Residue swaps in a minibinder against a DUF3024 protein

The target was a DUF3024 domain-containing protein from Paenibacillaceae.

Target sequence: MSYFVLDQFTKKEVRSLPLDAFTKRRIEKIMEAYIESKVPENIRIQIRMNYKIRGNNVTLIEERPAFRSDHWVQHDIAQFRLEDTKWKVYWRDSKNKWHFVDDIIPSDDFEKQLEIVDNDNRGLFWG

Starting binder sequence: MSYEEFVKEKAKEIVELAKSYPKKEFKEELKKPKFLRIMLRSSNVLYDIIKELLKSGLTEEQIEEIAKVAYVSKSEFKEVLEAAKE

The two are predicted to dock like this:
Amino acid sequence: MSYFVLDQFTKKEVRSLPLDAFTKRRIEKIMEAYIESKVPENIRIQIRMNYKIRGNNVTLIEERPAFRSDHWVQHDIAQFRLEDTKWKVYWRDSKNKWHFVDDIIPSDDFEKQLEIVDNDNRGLFWG
Amino acid sequence: MSYEEFVKEKAKEIVELAKSYPKKEFKEELKKPKFLRIMLRSSNVLYDIIKELLKSGLTEEQIEEIAKVAYVSKSEFKEVLEAAKE
């Protein structure tokens, strides 16, 4: 159940509240499918993709062992923030600070935002 | 397929790109497949790829072109390359 559907005359203020259950489940399915398609199974002993949902933020994560090590390291690739009913895309700089990507127009279509990150025309997310 | 077979397959693809394109274009073609953008970011995978490239007769100069798209530091790439030659 989502108050977005039930309260079309009153826009809910975006907060640090968790995504509603329906939206969260949809995002989980999208991310699981993306991750499964992105990294072939046979290379997953060396490269993995993962995601986290915290509040209204979805973070795409790359995981890989350090060189000649069994220690797995995580690198945050992109973050999708639901702000004012739209998904904004953020990238993380070398100083671990998040920046809004101003030429990616905020959108209520999460899959579209994920596709833009995947294509990475500017090389911000994948280099 | 196994990880080892996958590495050999990808090394073969890189060899074919090196044969098909002059130096400048080879670098740009390495960036296009999604798998290369991800797998060449892993120093362990890069190590295994370079070992296969050396076995396939690529020169160190040709392999150094991969450094320009591997998105690892020049010193880390050097470390991986030297390890692969052992």
């Amino acid at each position: 159940m989502s108050y977005f559907v039930l309260d079309q005359f009153t826009k809910k203020e975006v907060r640090s509240l968790p995504l509603d259950a329906f939206t969260k489940r949809r995002i989980e399915k999208i991310m699981e499918a993306y991750i499964e398609s992105k990294v072939p199974e046979n290379i997953r002993i060396q490269i993995r993709m993962n995601y986290k949902i915290r509040g209204n933020n979805v973070t795409l994560i790359e995981e890989r062992p350090a060189f000649r090590s069994d220690h797995w390291v995580q690198h945050d690739i992109a973050q999708f923030r639901l702000e004012d009913t739209k998904w904004k895309v953020y990238w993380r700089d070398s100083k671990n600070k998040w920046h809004f990507v101003d030429d990616i127009i905020p959108s209520d279509d999460f899959e579209k935002q994920l596709e833009i990150v995947d294509n990475d025309n500017r090389g911000l997310f994948w280099g | 397929m196994s990880y080892e077979e996958f590495v050999k397959e990808k090394a073969k693809e890189i060899v074919e790109l090196a044969k098909s394109y002059p130096k400048k274009e080879f670098k740009e073609e390495l960036k296009k497949p999604k798998f290369l953008r991800i797998m060449l970011r892993s120093s362990n995978v890069l190590y295994d790829i370079i070992k296969e490239l050396l076995k396939s007769g690529l020169t160190e100069e040709q392999i150094e072109e991969i450094a320009k798209v591997a998105y690892v530091s020049k010193s880390e790439f050097k470390e991986v390359l030297e390890a692969a030659k052992e």

All structures and binding changes were computed, not measured, with each outcome reflecting how a structure prediction model scored that variant's interface.

Step 1. The binder swaps S2->N, in a loop, and V45->R, in helix 4, were together predicted to be severely damaging. S2 had only grazed target N42, whereas V45 had rested against target I43 and Q46. Afterward, the binder could not be placed reliably. A long, charged arginine may fit poorly where a compact valine sat, although neither swap was tested alone. The starting design was retained.

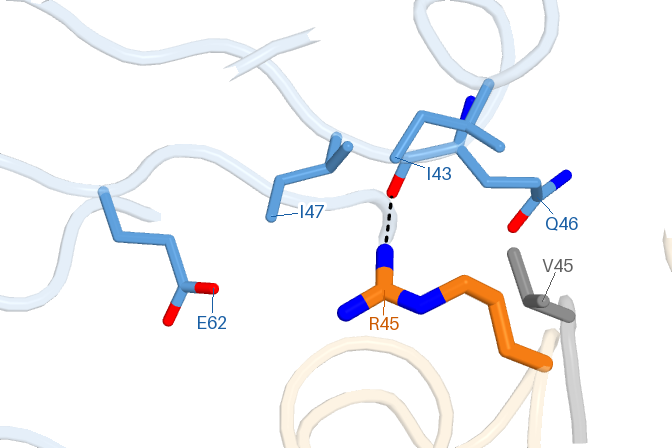
V45->R near target I43, Q46, I47 and E62, with the old side chain gray, the new one orange and target residues blue. These views use one predicted model apiece and draw its polar contacts as dashes; the discussion ignores those that don't recur across predictions.

Step 2. Y3->R, in helix 1, was predicted to diminish binding. The tyrosine had lain against target I43, I45 and Q46, and the arginine variant had no dependable bound arrangement. The target's isoleucines probably suit a broad aromatic ring better than a flexible, charged side chain. The swap was dropped.

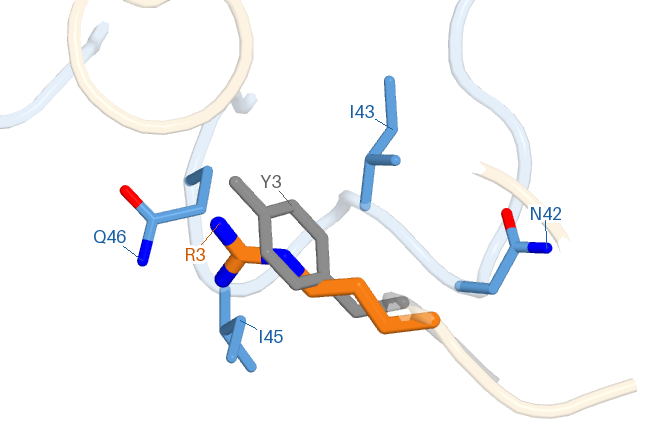
Y3->R beside target N42, I43, I45 and Q46.

Step 3. In helix 4, S43->A was predicted to be tolerated, with essentially no change. Alanine met target F67 just as serine had, suggesting that the hydroxyl added little against this nonpolar ring. The swap was not carried forward.

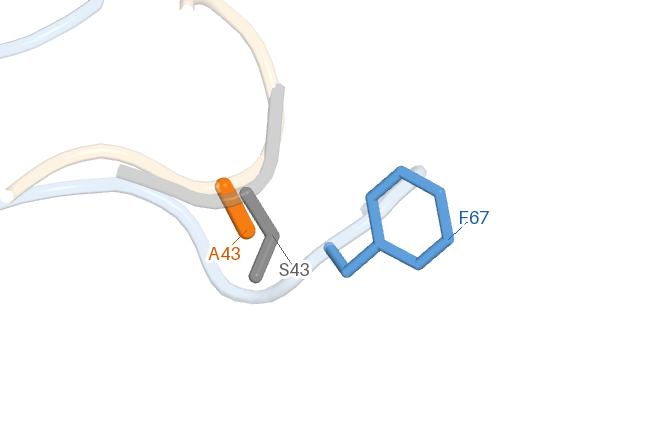
S43->A next to target F67.

Step 4. Combining F35->Y in helix 3 with Y71->G in a loop left the score about level. The new tyrosine reached target P40, where phenylalanine had made no lasting contact. Binder position 71 brushed target G127 before the swap, and W126 as well after it. Elsewhere, binder M1 gained a backbone hydrogen bond to target N42, binder S42 shifted from target I47 to Q46, and binder N44 lost its packing against target F67. These gains and losses may have offset each other, and neither swap was kept.

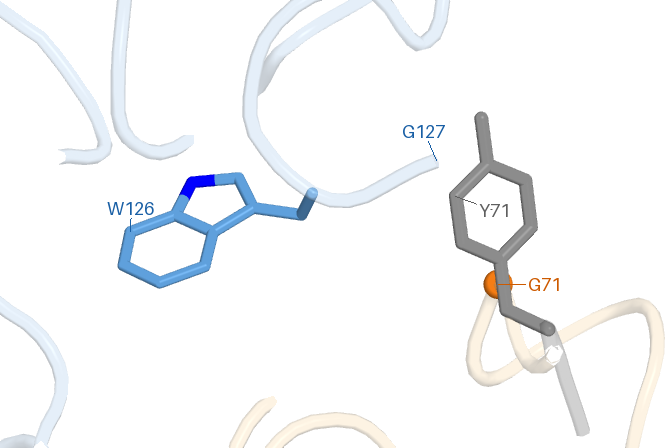
Y71->G near target W126 and G127.

Step 5. N44->L, in helix 4, was far inferior by the score. The asparagine had hydrogen-bonded to target Q46 and the backbone of A66 and R68, while nestling against Q46 and F67. With leucine, the model found no convincing complex. Leucine is similar in size but lacks the amide, so the loss of those hydrogen bonds was the likely cause. N44 stayed.

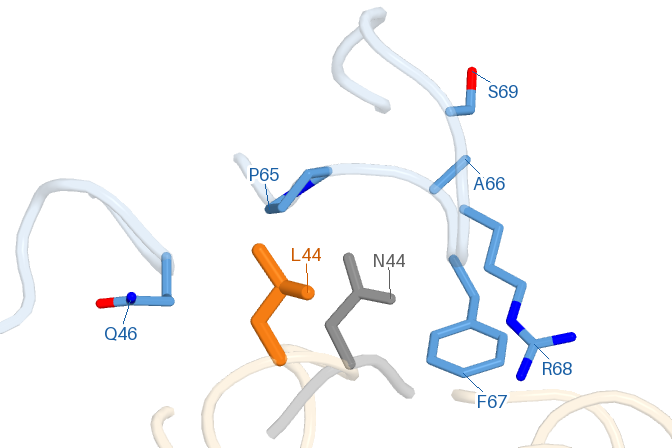
N44->L among target Q46, P65, A66, F67, R68 and S69.

Step 6. The loop swap P33->L was predicted to boost binding. Neither residue made steady contact with the target. Binder S42 left target I47 to lie against Q46 and hydrogen-bond to its backbone, while binder K34 lost its salt bridge to target D118 and binder V45 parted from target I43. Removing a rigid proline just before helix 3 may have let the binder settle differently, but the contacts gave no clear explanation. This variant became the best design so far.

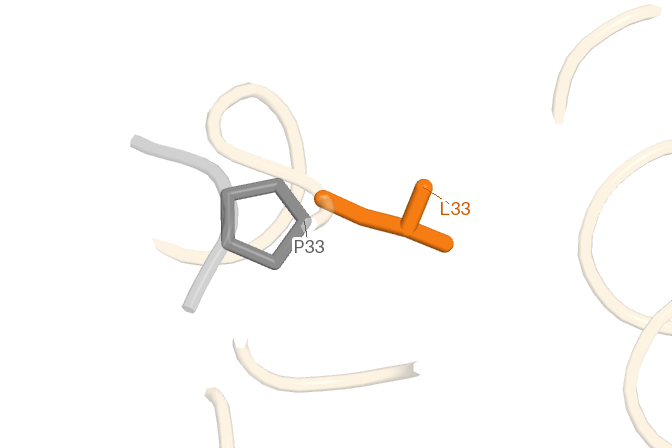
P33->L, with no target residue close enough to be drawn.

Step 7. Made together in helix 3, I38->H and R41->F were predicted to diminish binding sharply relative to the best design so far. Histidine kept the contact with target K38 and added W126. Phenylalanine preserved a backbone hydrogen bond to target R64 and leaned on that residue. However, it gave up arginine's salt bridge to target E62, its hydrogen bond to the backbone of target W126, and its packing against both. Losing these interactions plausibly did much of the harm, though the histidine may have contributed. Both swaps were discarded.

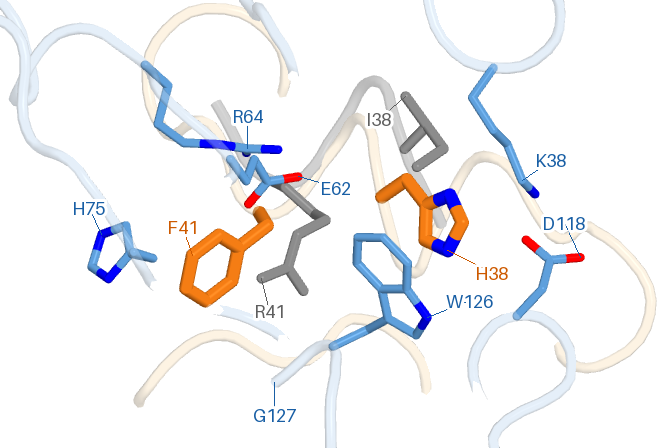
R41->F and I38->H, with target residues including K38, E62, R64 and W126.

Step 8. E79->F, in helix 6, was predicted to be neutral. Both side chains lay against target F67, so offering that ring an aromatic partner here brought no evident benefit. The binder kept E79.

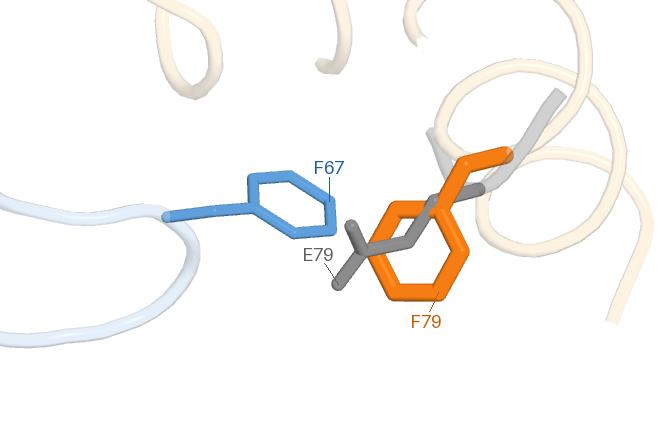
E79->F alongside target F67.

Step 9. The pair R37->M in helix 3 and N44->I in helix 4 was predicted to be highly damaging. R37 had only skimmed target N119, D120 and W126, but N44 had hydrogen-bonded to target Q46 and the R68 backbone. The variant's position on the target was uncertain. As in step 5, a nonpolar side chain could not supply the amide's bonds, although the loss of R37 may also have mattered. Neither swap was adopted.

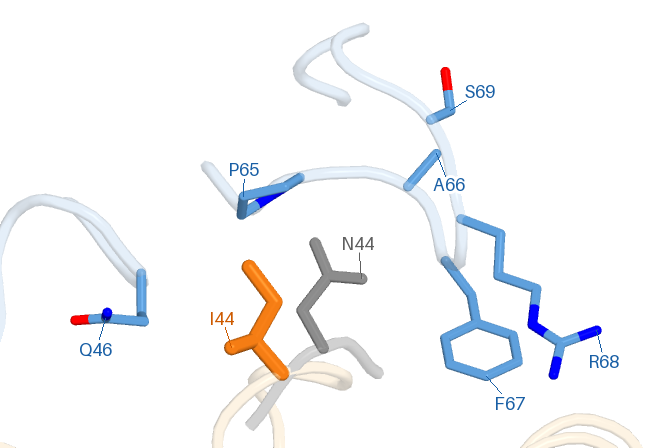
N44->I near target Q46 and the stretch from P65 to S69.

Step 10. On its own, R37->L was inferior by the score. Arginine's glancing contacts with target N119, D120 and W126 gave way to no steady contact at all. A positive charge near target D120 may have been useful, but such faint contacts did not settle the matter. R37 was retained.

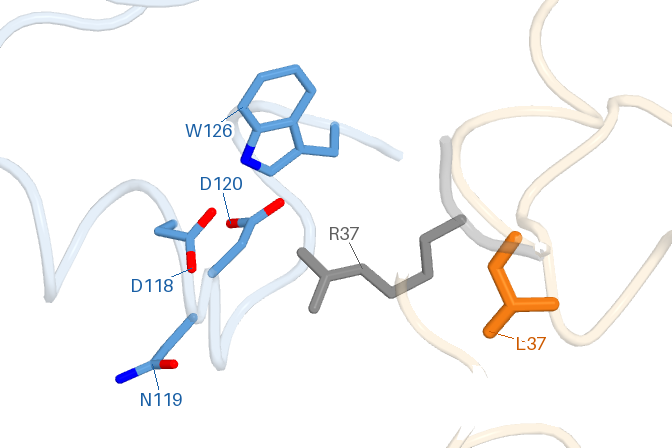
R37->L with target D118, N119, D120 and W126.

Step 11. F6->Y in helix 1, paired with I38->N in helix 3, was predicted to diminish binding. Tyrosine still met target N42 and I43 but no longer P40, and asparagine stayed against target K38. Binder S42 slipped back to target I47, losing its packing and hydrogen bond with Q46. Added polarity may have suited these packing sites poorly, though the two effects could not be separated. The pair was set aside.

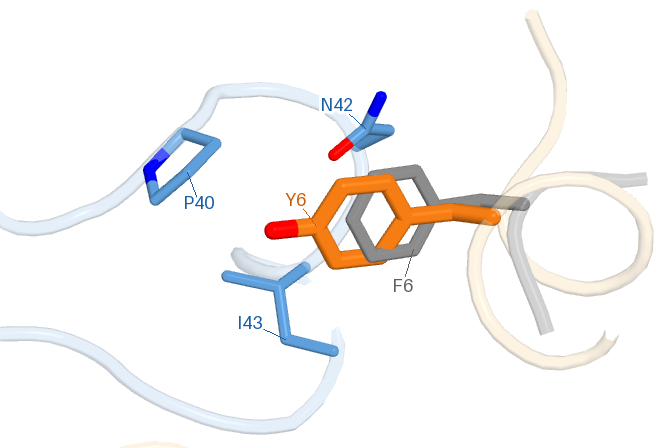
F6->Y beside target P40, N42 and I43.

Step 12. With F6->S in helix 1 and V45->Q in helix 4, the design was inferior by the score. Serine replaced the ring's packing against target P40, N42 and I43 with a hydrogen bond to N42. Glutamine kept valine's contact with target Q46 and added I43, while binder Y3 lost touch with both. The new contacts, including binder I38 with target I47, apparently did not make up for the lost aromatic packing. Neither swap could be blamed individually, and neither was kept.

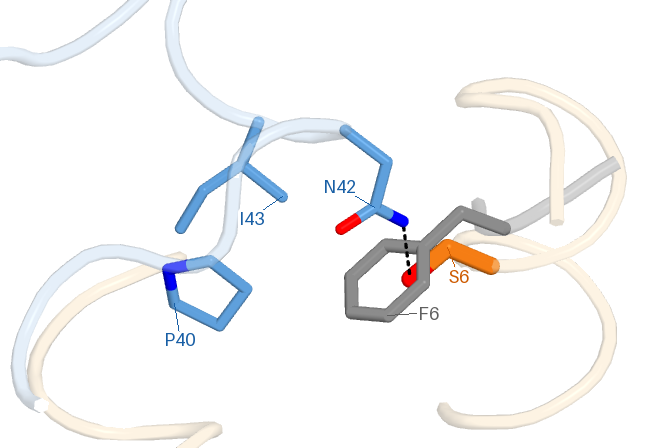
F6->S near target P40, N42 and I43.

Step 13. Y47->Q in helix 4 and V80->H in helix 6 were jointly predicted to diminish binding greatly. Both original residues had pressed against target F67, and Y47 had also packed against and hydrogen-bonded to target R68. No trustworthy placement emerged for the variant. The more polar pair probably made a poorer nonpolar surface for target F67, and the best design so far was unchanged.

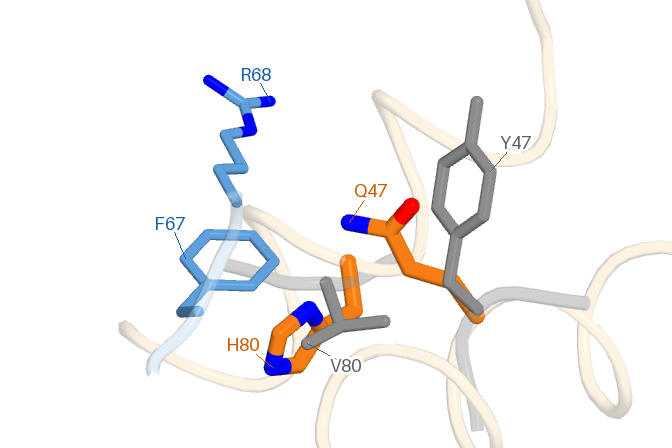
Y47->Q and V80->H with target F67 and R68.

Step 14. N44->M in helix 4, together with the loop swap Y71->S, was far inferior by the score. N44 had supplied hydrogen bonds to target Q46 and the R68 backbone, and Y71 had rested on target G127. The model could not dock this variant with confidence. Methionine, like leucine and isoleucine, lacks the amide, which offered a consistent explanation without excluding a role for Y71. Both swaps were rejected.

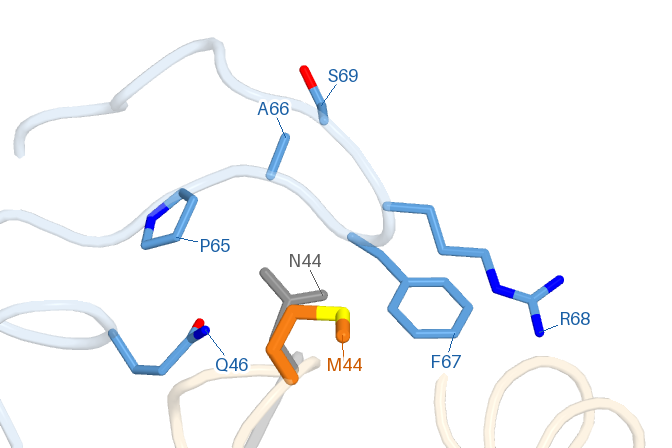
N44->M amid target Q46 and residues P65 through S69.

Step 15. F35->I in helix 3 and I49->L in helix 4 were together predicted to be advantageous. Unlike F35, the isoleucine sat against target P40, and binder R41 additionally reached target I47. Binder position 49 had no steady target contact before or after. Tyrosine had also reached target P40 in step 4 without a net gain, so that contact alone might not explain the result; a better aliphatic fit or altered packing within the binder could have helped. Both swaps joined P33->L in the best design so far.

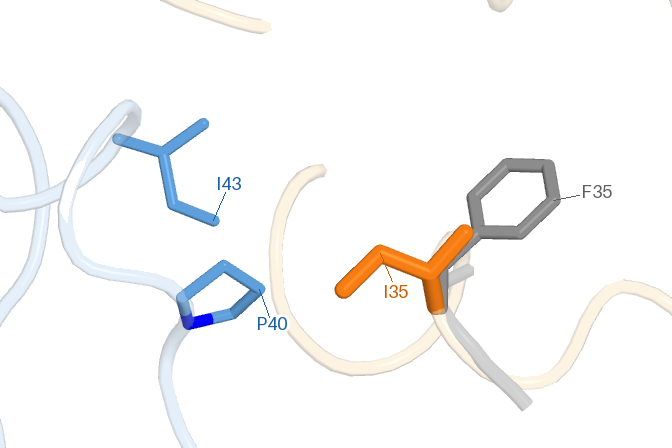
F35->I next to target P40 and I43.

Step 16. Y3->N in helix 1 and E86->D at the binder's C-terminus were predicted to be strongly damaging. Asparagine retained contact with target I45 but not I43 or Q46, and aspartate lost the salt bridge that glutamate had made with target R68. Binder S42 also moved its hydrogen bond from the backbone of target Q46 to the side chain. Both replacements were probably too short to preserve the old contacts, though their shares of the loss were unknown. Neither was carried forward.

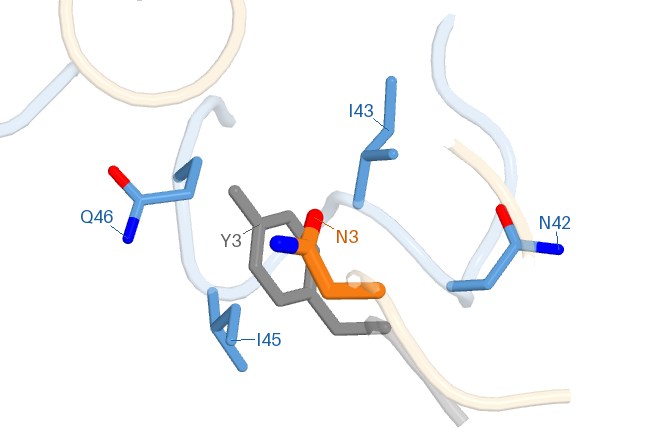
Y3->N beside target N42, I43, I45 and Q46.

The best design overall came from step 15. It carried P33->L, F35->I and I49->L, and was far superior to the start by the score, with a confidently predicted interface.

Final binder sequence: MSYEEFVKEKAKEIVELAKSYPKKEFKEELKKLKILRIMLRSSNVLYDLIKELLKSGLTEEQIEEIAKVAYVSKSEFKEVLEAAKE

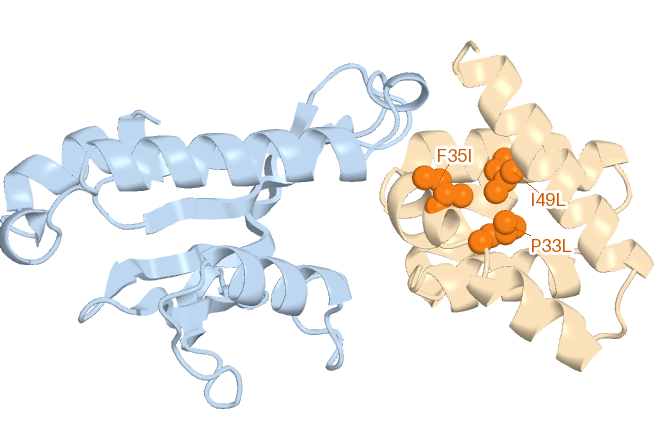
The whole final complex, with the target pale blue, the binder pale orange and side chains that differ from the start as orange spheres.

For this target, the predictions favored specific polar anchors surrounded by nonpolar packing. The clearest requirement was asparagine at binder position 44, hydrogen-bonding to target Q46 and the R68 backbone. Aromatic Y3 and F6 on the binder covered the target patch around I43, with binder V45 nearby on target Q46. Binder R41 paired with target E62 and the W126 backbone, while binder Y47 and V80 lay against target F67. Of these preferences, only those for N44 and Y3 were isolated by single swaps.

The predictions also favored leucine over proline at binder position 33, I35 together with L49, and arginine over leucine at 37, while positions 43 and 79 each accepted a nonpolar replacement without benefit. They argued against hydrophobic replacements for the binder's N44 or R41, and against charged or more polar side chains where the binder covered target I43 or, through Y47 and V80, target F67.